Substitutions in a nanobody directed at emfourin

A threonine stands where a loop of emfourin turns into a helix, at the heart of the site considered here. Emfourin, the target, is a protealysin inhibitor from an unclassified Streptomyces, and the binder is a 126-residue nanobody. All structures and binding outcomes below are computed predictions, and none comes from an experiment.

Target sequence: MDITVIRTGGQGGRPRRATLTTSDPEMADLARRAVAEGHGTPPVGGPEGFSYEITVDDAAVYCADPRLTTAQAHLITEVFQQAG

Starting nanobody: QVQLVESGGGPVEAGGSLRLSCAASGRISDDYVFAWFRQAPGKEREFLSVLLWKYGSMSIADSVKGRFTMSRDPAKITVYLQMNGLKPEDTAVYYCAAADPSGNVRLDNADDWKDWGQGTQVTVSS

In silico complex, binder last:
Amino acid sequence: MDITVIRTGGQGGRPRRATLTTSDPEMADLARRAVAEGHGTPPVGGPEGFSYEITVDDAAVYCADPRLTTAQAHLITEVFQQAG
Amino acid sequence: QVQLVESGGGPVEAGGSLRLSCAASGRISDDYVFAWFRQAPGKEREFLSVLLWKYGSMSIADSVKGRFTMSRDPAKITVYLQMNGLKPEDTAVYYCAAADPSGNVRLDNADDWKDWGQGTQVTVSS
Repeated sequence: MDITVIRTGGQGGRPRRATLTTSDPEMADLARRAVAEGHGTPPVGGPEGFSYEITVDDAAVYCADPRLTTAQAHLITEVFQQAG
Repeated sequence: QVQLVESGGGPVEAGGSLRLSCAASGRISDDYVFAWFRQAPGKEREFLSVLLWKYGSMSIADSVKGRFTMSRDPAKITVYLQMNGLKPEDTAVYYCAAADPSGNVRLDNADDWKDWGQGTQVTVSS
């Protein structure tokens, strides 16, 4: 399973990207729960928050601050922590 | 099954600072999520911040960004809200909330959070 997170927005402007390849069943479950609440197109977020594109294998969904779910917040953080 | 107890509220002058604490007890797994909300008189609960316990990472709502910071002390199983540059419009009851990882809580939606403290009053005079 390949998980890519692209973070855009905020005050600094530079996008950040991280990709995690994993066979961990718990990461797979977390990714599935995060995608289930994702949008098919980028949502309108808060004016100063980040926007995220989460791609699991070949399927992309979108979410944005402050309207993340707990699974989305965990997945985004874990991908950036593990992938660097 | 998680008990939350807020403290540290009180009166403060505009421009001042306060640090709120939320002590957690009960069964808490590493992947719990903690949040601060506030409720001004006659208003809905407003999301302020969230902290992921496992990582110690936090996010702050835009309305208080640059003034408020959320943090944790793992030894005391406690989260904090540091509030600087306080304004009269910050007057509210401040609530701590927690979510276990089995739910998929929408972070800014107070109705999704199930574990709440009793709240602590912050009153900012001009």

Numbering runs sequentially along each chain, without an antibody scheme. The threonine is the target's Thr70, preceded by the loop from Pro66 to Thr69 and followed by a helical face extending to Gln81. Each mutant changes a binder residue and is compared with the reference, the best design so far, which is initially the starting nanobody.

Mutant 1. Leu52 in CDR2 rests against Ala73, His74 and Thr77 of the target helix. Is Leu52 to Arg expected to enhance or reduce affinity? Prediction: It is expected to reduce it greatly. No reliable bound arrangement emerges. A long, charged side chain probably fits poorly on a patch that accommodates a compact hydrocarbon.

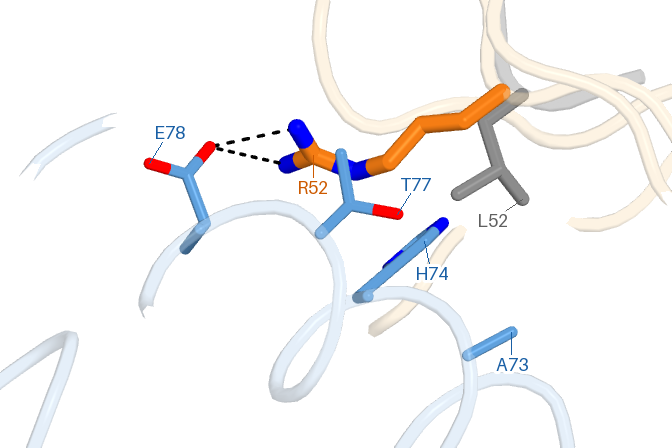
Leu52 to Arg, with the old side chain gray, the new one orange, and the target's Ala73, His74, Thr77 and Glu78 blue. These views use one predicted model apiece and draw its polar contacts as dashes; the description keeps to bonds found in a majority of the models.

Mutant 2. Tyr55 in CDR2 lies against the target's Thr77 and Gln81 and hydrogen-bonds to its Glu78. What happens to binding in the Tyr55 to Leu mutant? Prediction: It likely falls sharply. The complex cannot be modelled with confidence. Leucine is hydrophobic but has neither a flat ring nor a hydrogen-bond donor, and either omission could matter.

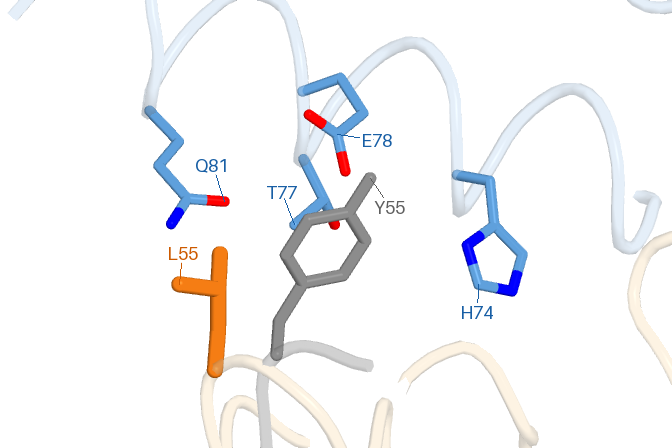
Tyr55 to Leu beside target residues His74, Thr77, Glu78 and Gln81.

Mutant 3. Does Leu52 to Ser, replacing the side chain that covers the target's Ala73, His74 and Thr77, favour or disfavour binding? Prediction: It strongly disfavours binding, and the binder's placement becomes uncertain. Serine is small and polar, so it presumably leaves this patch uncovered.

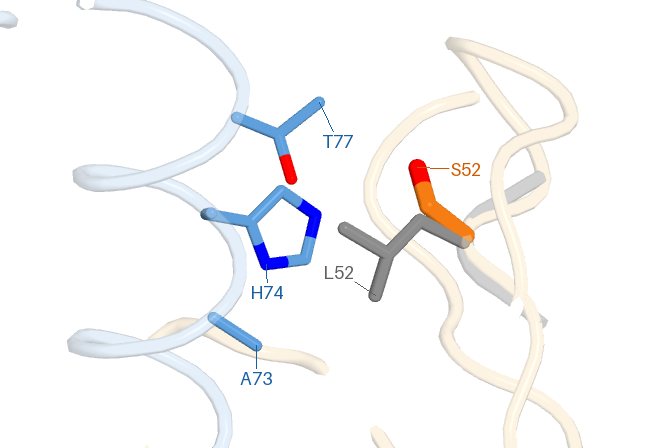
Leu52 to Ser, laid onto the reference pose, with target residues Ala73, His74 and Thr77.

Mutant 4. Asn104 in CDR3 hydrogen-bonds to the target backbone at Arg33 and Ala71, and both touches and hydrogen-bonds to Thr69. What happens when the binder carries Asn104 to Val? Prediction: Binding probably deteriorates severely. There is no dependable pose to inspect, but valine's side chain cannot form hydrogen bonds and would likely leave these polar groups without a partner.

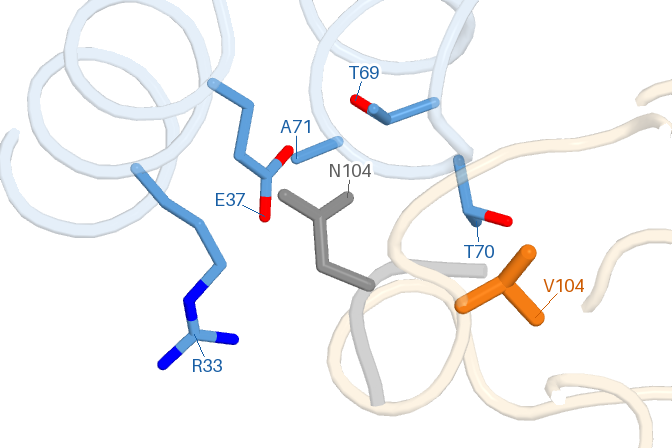
Asn104 to Val among target residues Arg33, Glu37, Thr69, Thr70 and Ala71.

Mutant 5. Leu107 in CDR3 forms a backbone-to-backbone hydrogen bond with the target's Leu68 and nestles against Leu68, Thr69 and Thr70. Should Leu107 to Ser raise or lower affinity? Prediction: It should lower it greatly, with no convincing complex found. Serine has the same backbone groups, so the loss of nonpolar bulk is the likelier cause.

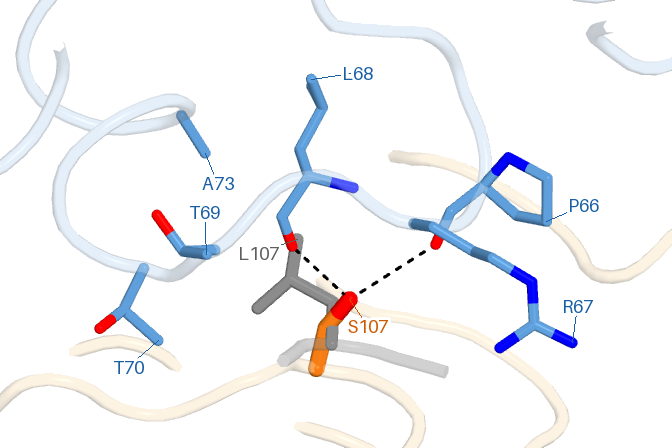
Leu107 to Ser with target residues Pro66 through Thr70 and Ala73.

Mutant 6. How does binding respond to Leu52 to Val, at the position facing the target's Ala73, His74 and Thr77? Prediction: It likely goes down, though less than with arginine or serine. The pose is again uncertain. Valine preserves the nonpolar character, which may soften the loss, but is probably too short to reach the helix as leucine does.

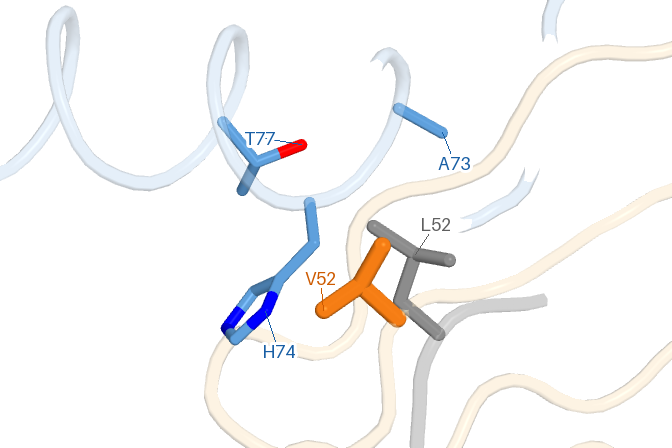
Leu52 to Val opposite target residues Ala73, His74 and Thr77.

Mutant 7. Val33 in CDR1 sits against the target's Thr70 and His74, one helical turn apart. Does Val33 to Gly favour or disfavour binding? Prediction: It disfavours binding heavily. No trustworthy pose results. Removing the side chain plausibly opens a gap over the helix and may also loosen the binder's backbone.

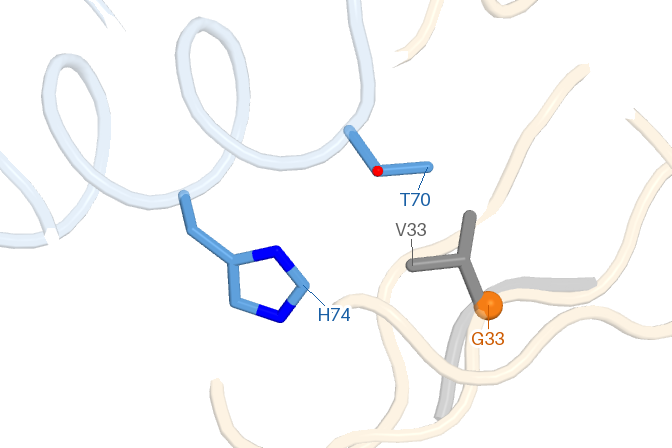
Val33 to Gly, superimposed on the reference pose, with target residues Thr70 and His74.

Mutant 8. Tyr55 spans the target's Thr77 and Gln81 while bonding to Glu78. What becomes of binding with Tyr55 to Ser? Prediction: It probably deteriorates a great deal, and the docking is unresolved. Serine retains a hydroxyl but holds it close to the backbone, likely too far from Glu78, and offers little surface to the helix.

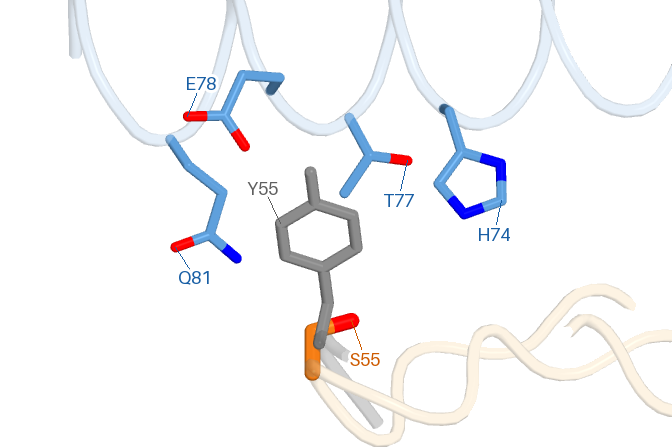
Tyr55 to Ser, placed on the reference pose, with target residues His74, Thr77, Glu78 and Gln81.

Mutant 9. Val105 in CDR3 hydrogen-bonds through its backbone to the target's Thr70 and also packs against it. Is Val105 to Tyr expected to enhance or reduce affinity? Prediction: It is expected to reduce it. The binder has no well-defined placement. A large ring may be hard to accommodate where the two backbones approach so closely.

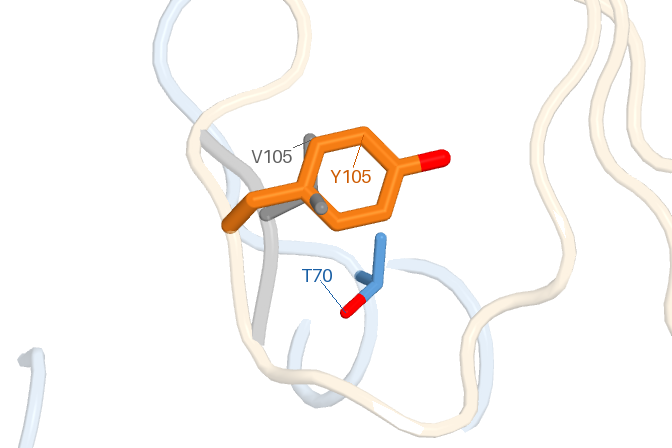
Val105 to Tyr next to the target's Thr70.

Mutant 10. Leu107 pairs its backbone with the target's Leu68 and covers Leu68 through Thr70. What happens to binding in the Leu107 to Ile mutant? Prediction: It likely goes up, and this mutant becomes the reference. Isoleucine keeps the same contacts, while the binder's Gly103 loses a backbone hydrogen bond to Thr70. The contacts do not explain the gain. One possibility is that isoleucine, branched near the backbone, steadies an extended chain while keeping the bulk that serine lacks.

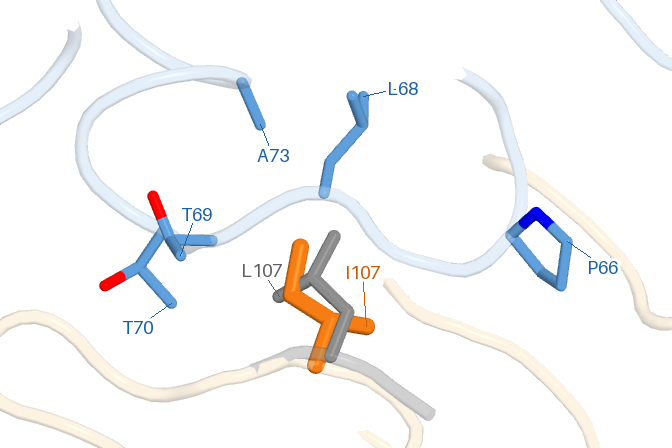
Leu107 to Ile with target residues Pro66, Leu68, Thr69, Thr70 and Ala73.

Mutant 11. In this reference, Tyr55 lies along the target's Thr77, Glu78 and Gln81, still hydrogen-bonded to Glu78. Does Tyr55 to Lys help or hinder binding? Prediction: It hinders binding. Lysine touches only Gln81 and forms no salt bridge with Glu78. Elsewhere, the binder's Asp62 comes near the target's like-charged Glu48. A slender, flexible chain seems a poor replacement for the ring's broad contact.

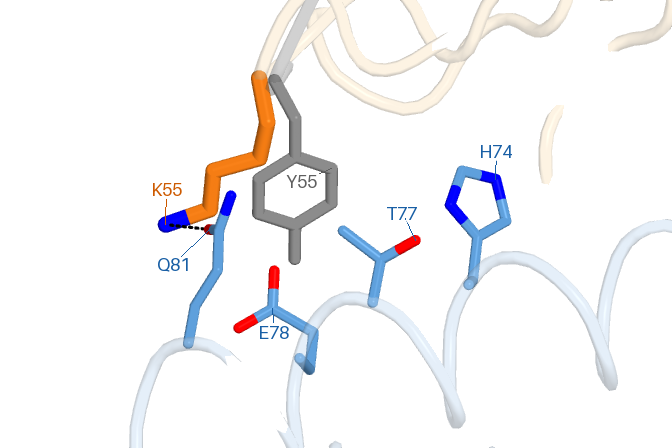
Tyr55 to Lys near target residues His74, Thr77, Glu78 and Gln81.

Mutant 12. Asn104 bonds to the target's Thr69 and to the backbone of Arg33 and Ala71. What happens when the binder carries Asn104 to Gln? Prediction: Binding probably deteriorates severely, leaving no credible pose. Glutamine has the same amide, one carbon farther out. Taken with the valine result, this suggests that the position needs both the polar group and its exact reach.

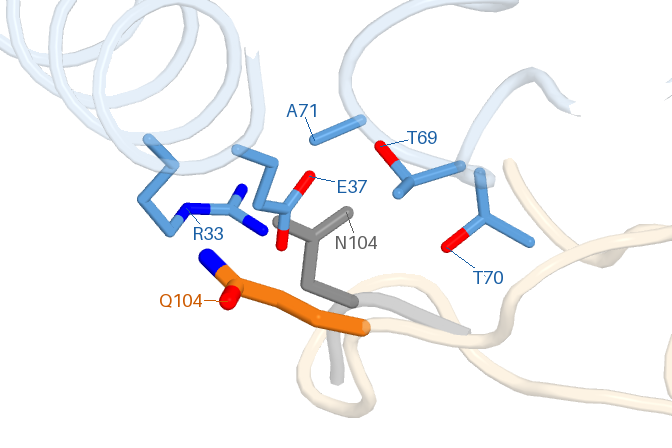
Asn104 to Gln amid target residues Arg33, Glu37, Thr69, Thr70 and Ala71.

Mutant 13. Ser57 in CDR2 only grazes the target's Thr77. Should Ser57 to Asn raise or lower affinity? Prediction: It should raise it, and the substitution joins Ile107 in the reference. Asparagine hydrogen-bonds to Thr77, and the binder's Val33 gains packing against His74 relative to the previous model. The longer polar side chain apparently bridges a gap, with enough benefit to offset the binder's Asp31 approaching the target's similarly negative Glu78.

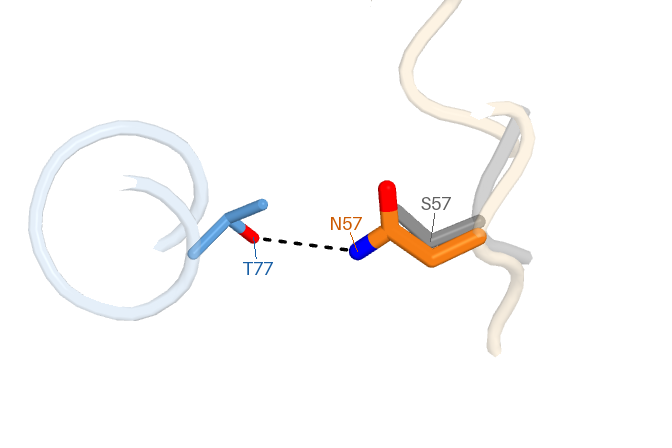
Ser57 to Asn beside the target's Thr77.

Mutant 14. Arg106 in CDR3 makes only glancing contact with the target's Leu68 and Thr69. How does binding respond to Arg106 to Tyr? Prediction: It likely drops steeply. No confident complex is obtained, and such light contacts do not account for the loss. Arginine may support the shape of CDR3, or the ring may crowd its neighbours.

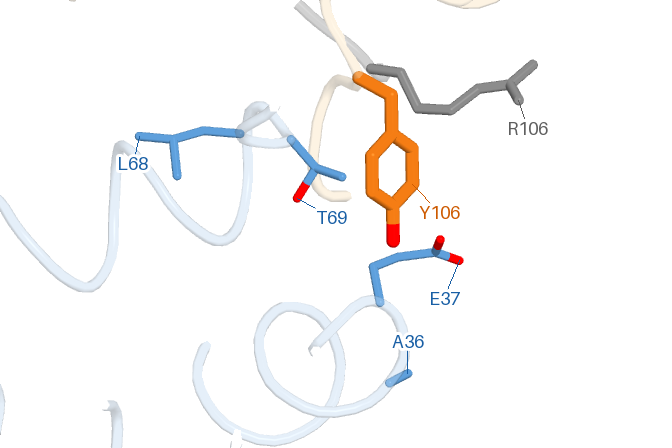
Arg106 to Tyr, overlaid on the reference pose, with target residues Ala36, Glu37, Leu68 and Thr69.

Mutant 15. Tyr55 contacts the target's Thr77, Glu78 and Gln81 and donates a hydrogen bond to Glu78. Does Tyr55 to Arg favour or disfavour binding? Prediction: It disfavours binding. Arginine forms a salt bridge with Glu78 and touches Gln81, and the binder's Asp31 is no longer near Glu78. However, the packing on Thr77 and Glu78 disappears, as does the bond from the binder's Asn57 to Thr77. Charge pairing seems unable to replace the combination of ring and hydroxyl, which leucine, serine and lysine also lack.

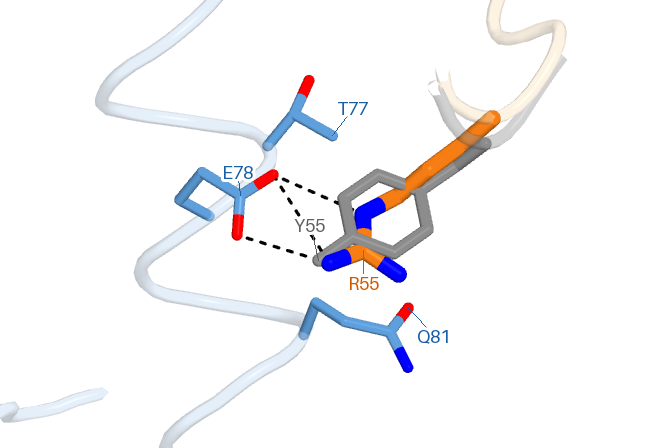
Tyr55 to Arg facing target residues Thr77, Glu78 and Gln81.

Mutant 16. Val33 rests on the target's Thr70 and His74. What becomes of binding with Val33 to His? Prediction: It probably weakens greatly, and the bound orientation is uncertain. Since glycine also fares badly, the space likely suits a small nonpolar side chain, with histidine too large or too polar.

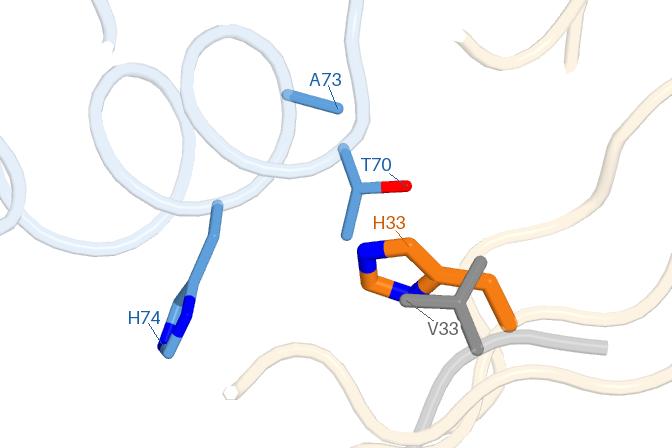
Val33 to His with target residues Thr70, Ala73 and His74.

Mutant 17. Asp108 in CDR3 packs against the target's Pro66 and Arg67, although its salt bridge to Arg67 in the starting model is absent from the reference. Is Asp108 to Ile expected to enhance or reduce affinity? Prediction: It is expected to enhance it, and the reference now carries Ile108 along with Asn57 and Ile107. Isoleucine touches the same residues. The binder's Asn104 gains packing on Ala71, while its Lys65 loses a hydrogen bond to the backbone of the target's Glu48. The proline ring and arginine's hydrocarbon stem plausibly suit a nonpolar neighbour better than an unpaired carboxylate.

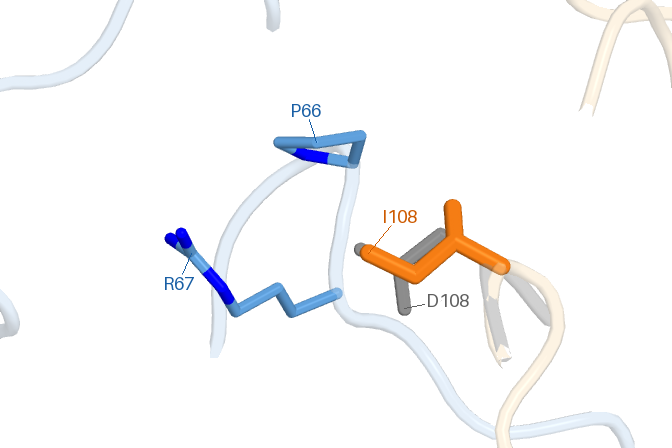
Asp108 to Ile against target residues Pro66 and Arg67.

Mutant 18. Gly103 in CDR3 now hydrogen-bonds through its backbone to the target's Arg33. What happens to binding in the Gly103 to Leu mutant? Prediction: It likely stays about the same, so the reference is unchanged. The backbone bond switches to Thr70, and the binder's Val105 loses its packing on that residue. The added side chain appears to find no target surface to use.

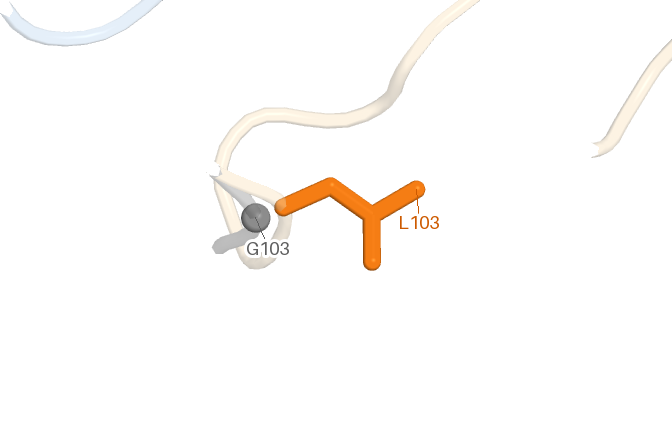
Gly103 to Leu, with no target residue near enough to be drawn.

Mutant 19. Ser102 in CDR3 just brushes the target's Arg33. Does Ser102 to Gly favour or disfavour binding? Prediction: It does neither to any clear extent, and the reference keeps serine. Glycine makes similarly faint contact with Arg33, suggesting that the serine side chain contributes little.

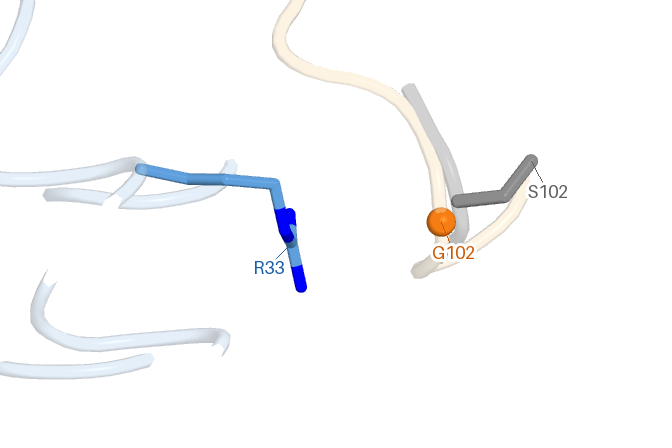
Ser102 to Gly near the target's Arg33.

The best design overall is mutant 17, which combines Ser57 to Asn, Leu107 to Ile and Asp108 to Ile. It is predicted to bind far better than the starting nanobody, although its modelled interface is only moderately certain.

Final nanobody: QVQLVESGGGPVEAGGSLRLSCAASGRISDDYVFAWFRQAPGKEREFLSVLLWKYGNMSIADSVKGRFTMSRDPAKITVYLQMNGLKPEDTAVYYCAAADPSGNVRIINADDWKDWGQGTQVTVSS

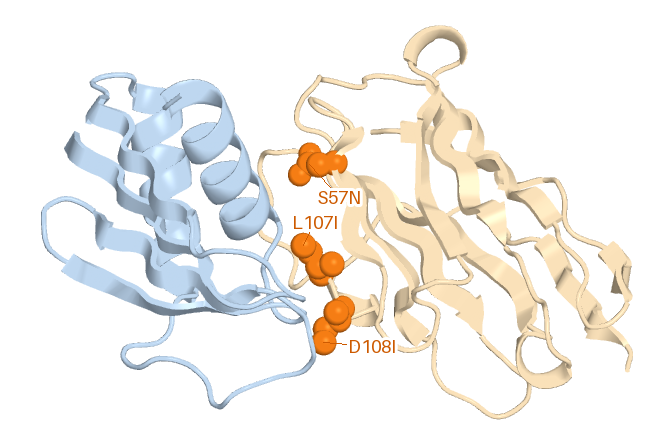
The final complex, with the target pale blue, the binder pale orange, and side chains that differ from the start as orange spheres.

Along the target's loop and helix junction, the predictions favour a closely fitted CDR3. Binder position 104 calls for asparagine's short amide to meet Thr69 and the backbone of Arg33 and Ala71. Valine at 105 and isoleucine at 107 combine backbone hydrogen bonds with nonpolar packing along the target's Leu68 to Thr70, and isoleucine at 108 suits Pro66 and Arg67. Arginine is worth keeping at 106 despite its light contact, while positions 102 and 103 tolerate the substitutions tried.

Along the target's helix, the predictions favour valine at binder position 33 over Thr70 and His74, and leucine at 52 over Ala73, His74 and Thr77. They also favour tyrosine at 55, for its ring packing and bond to Glu78, and asparagine at 57 to reach Thr77. The changes to avoid are shrinking these side chains, putting larger ones at 33, 52, 104 or 105, and trading the tyrosine for a positive charge simply because a glutamate lies nearby.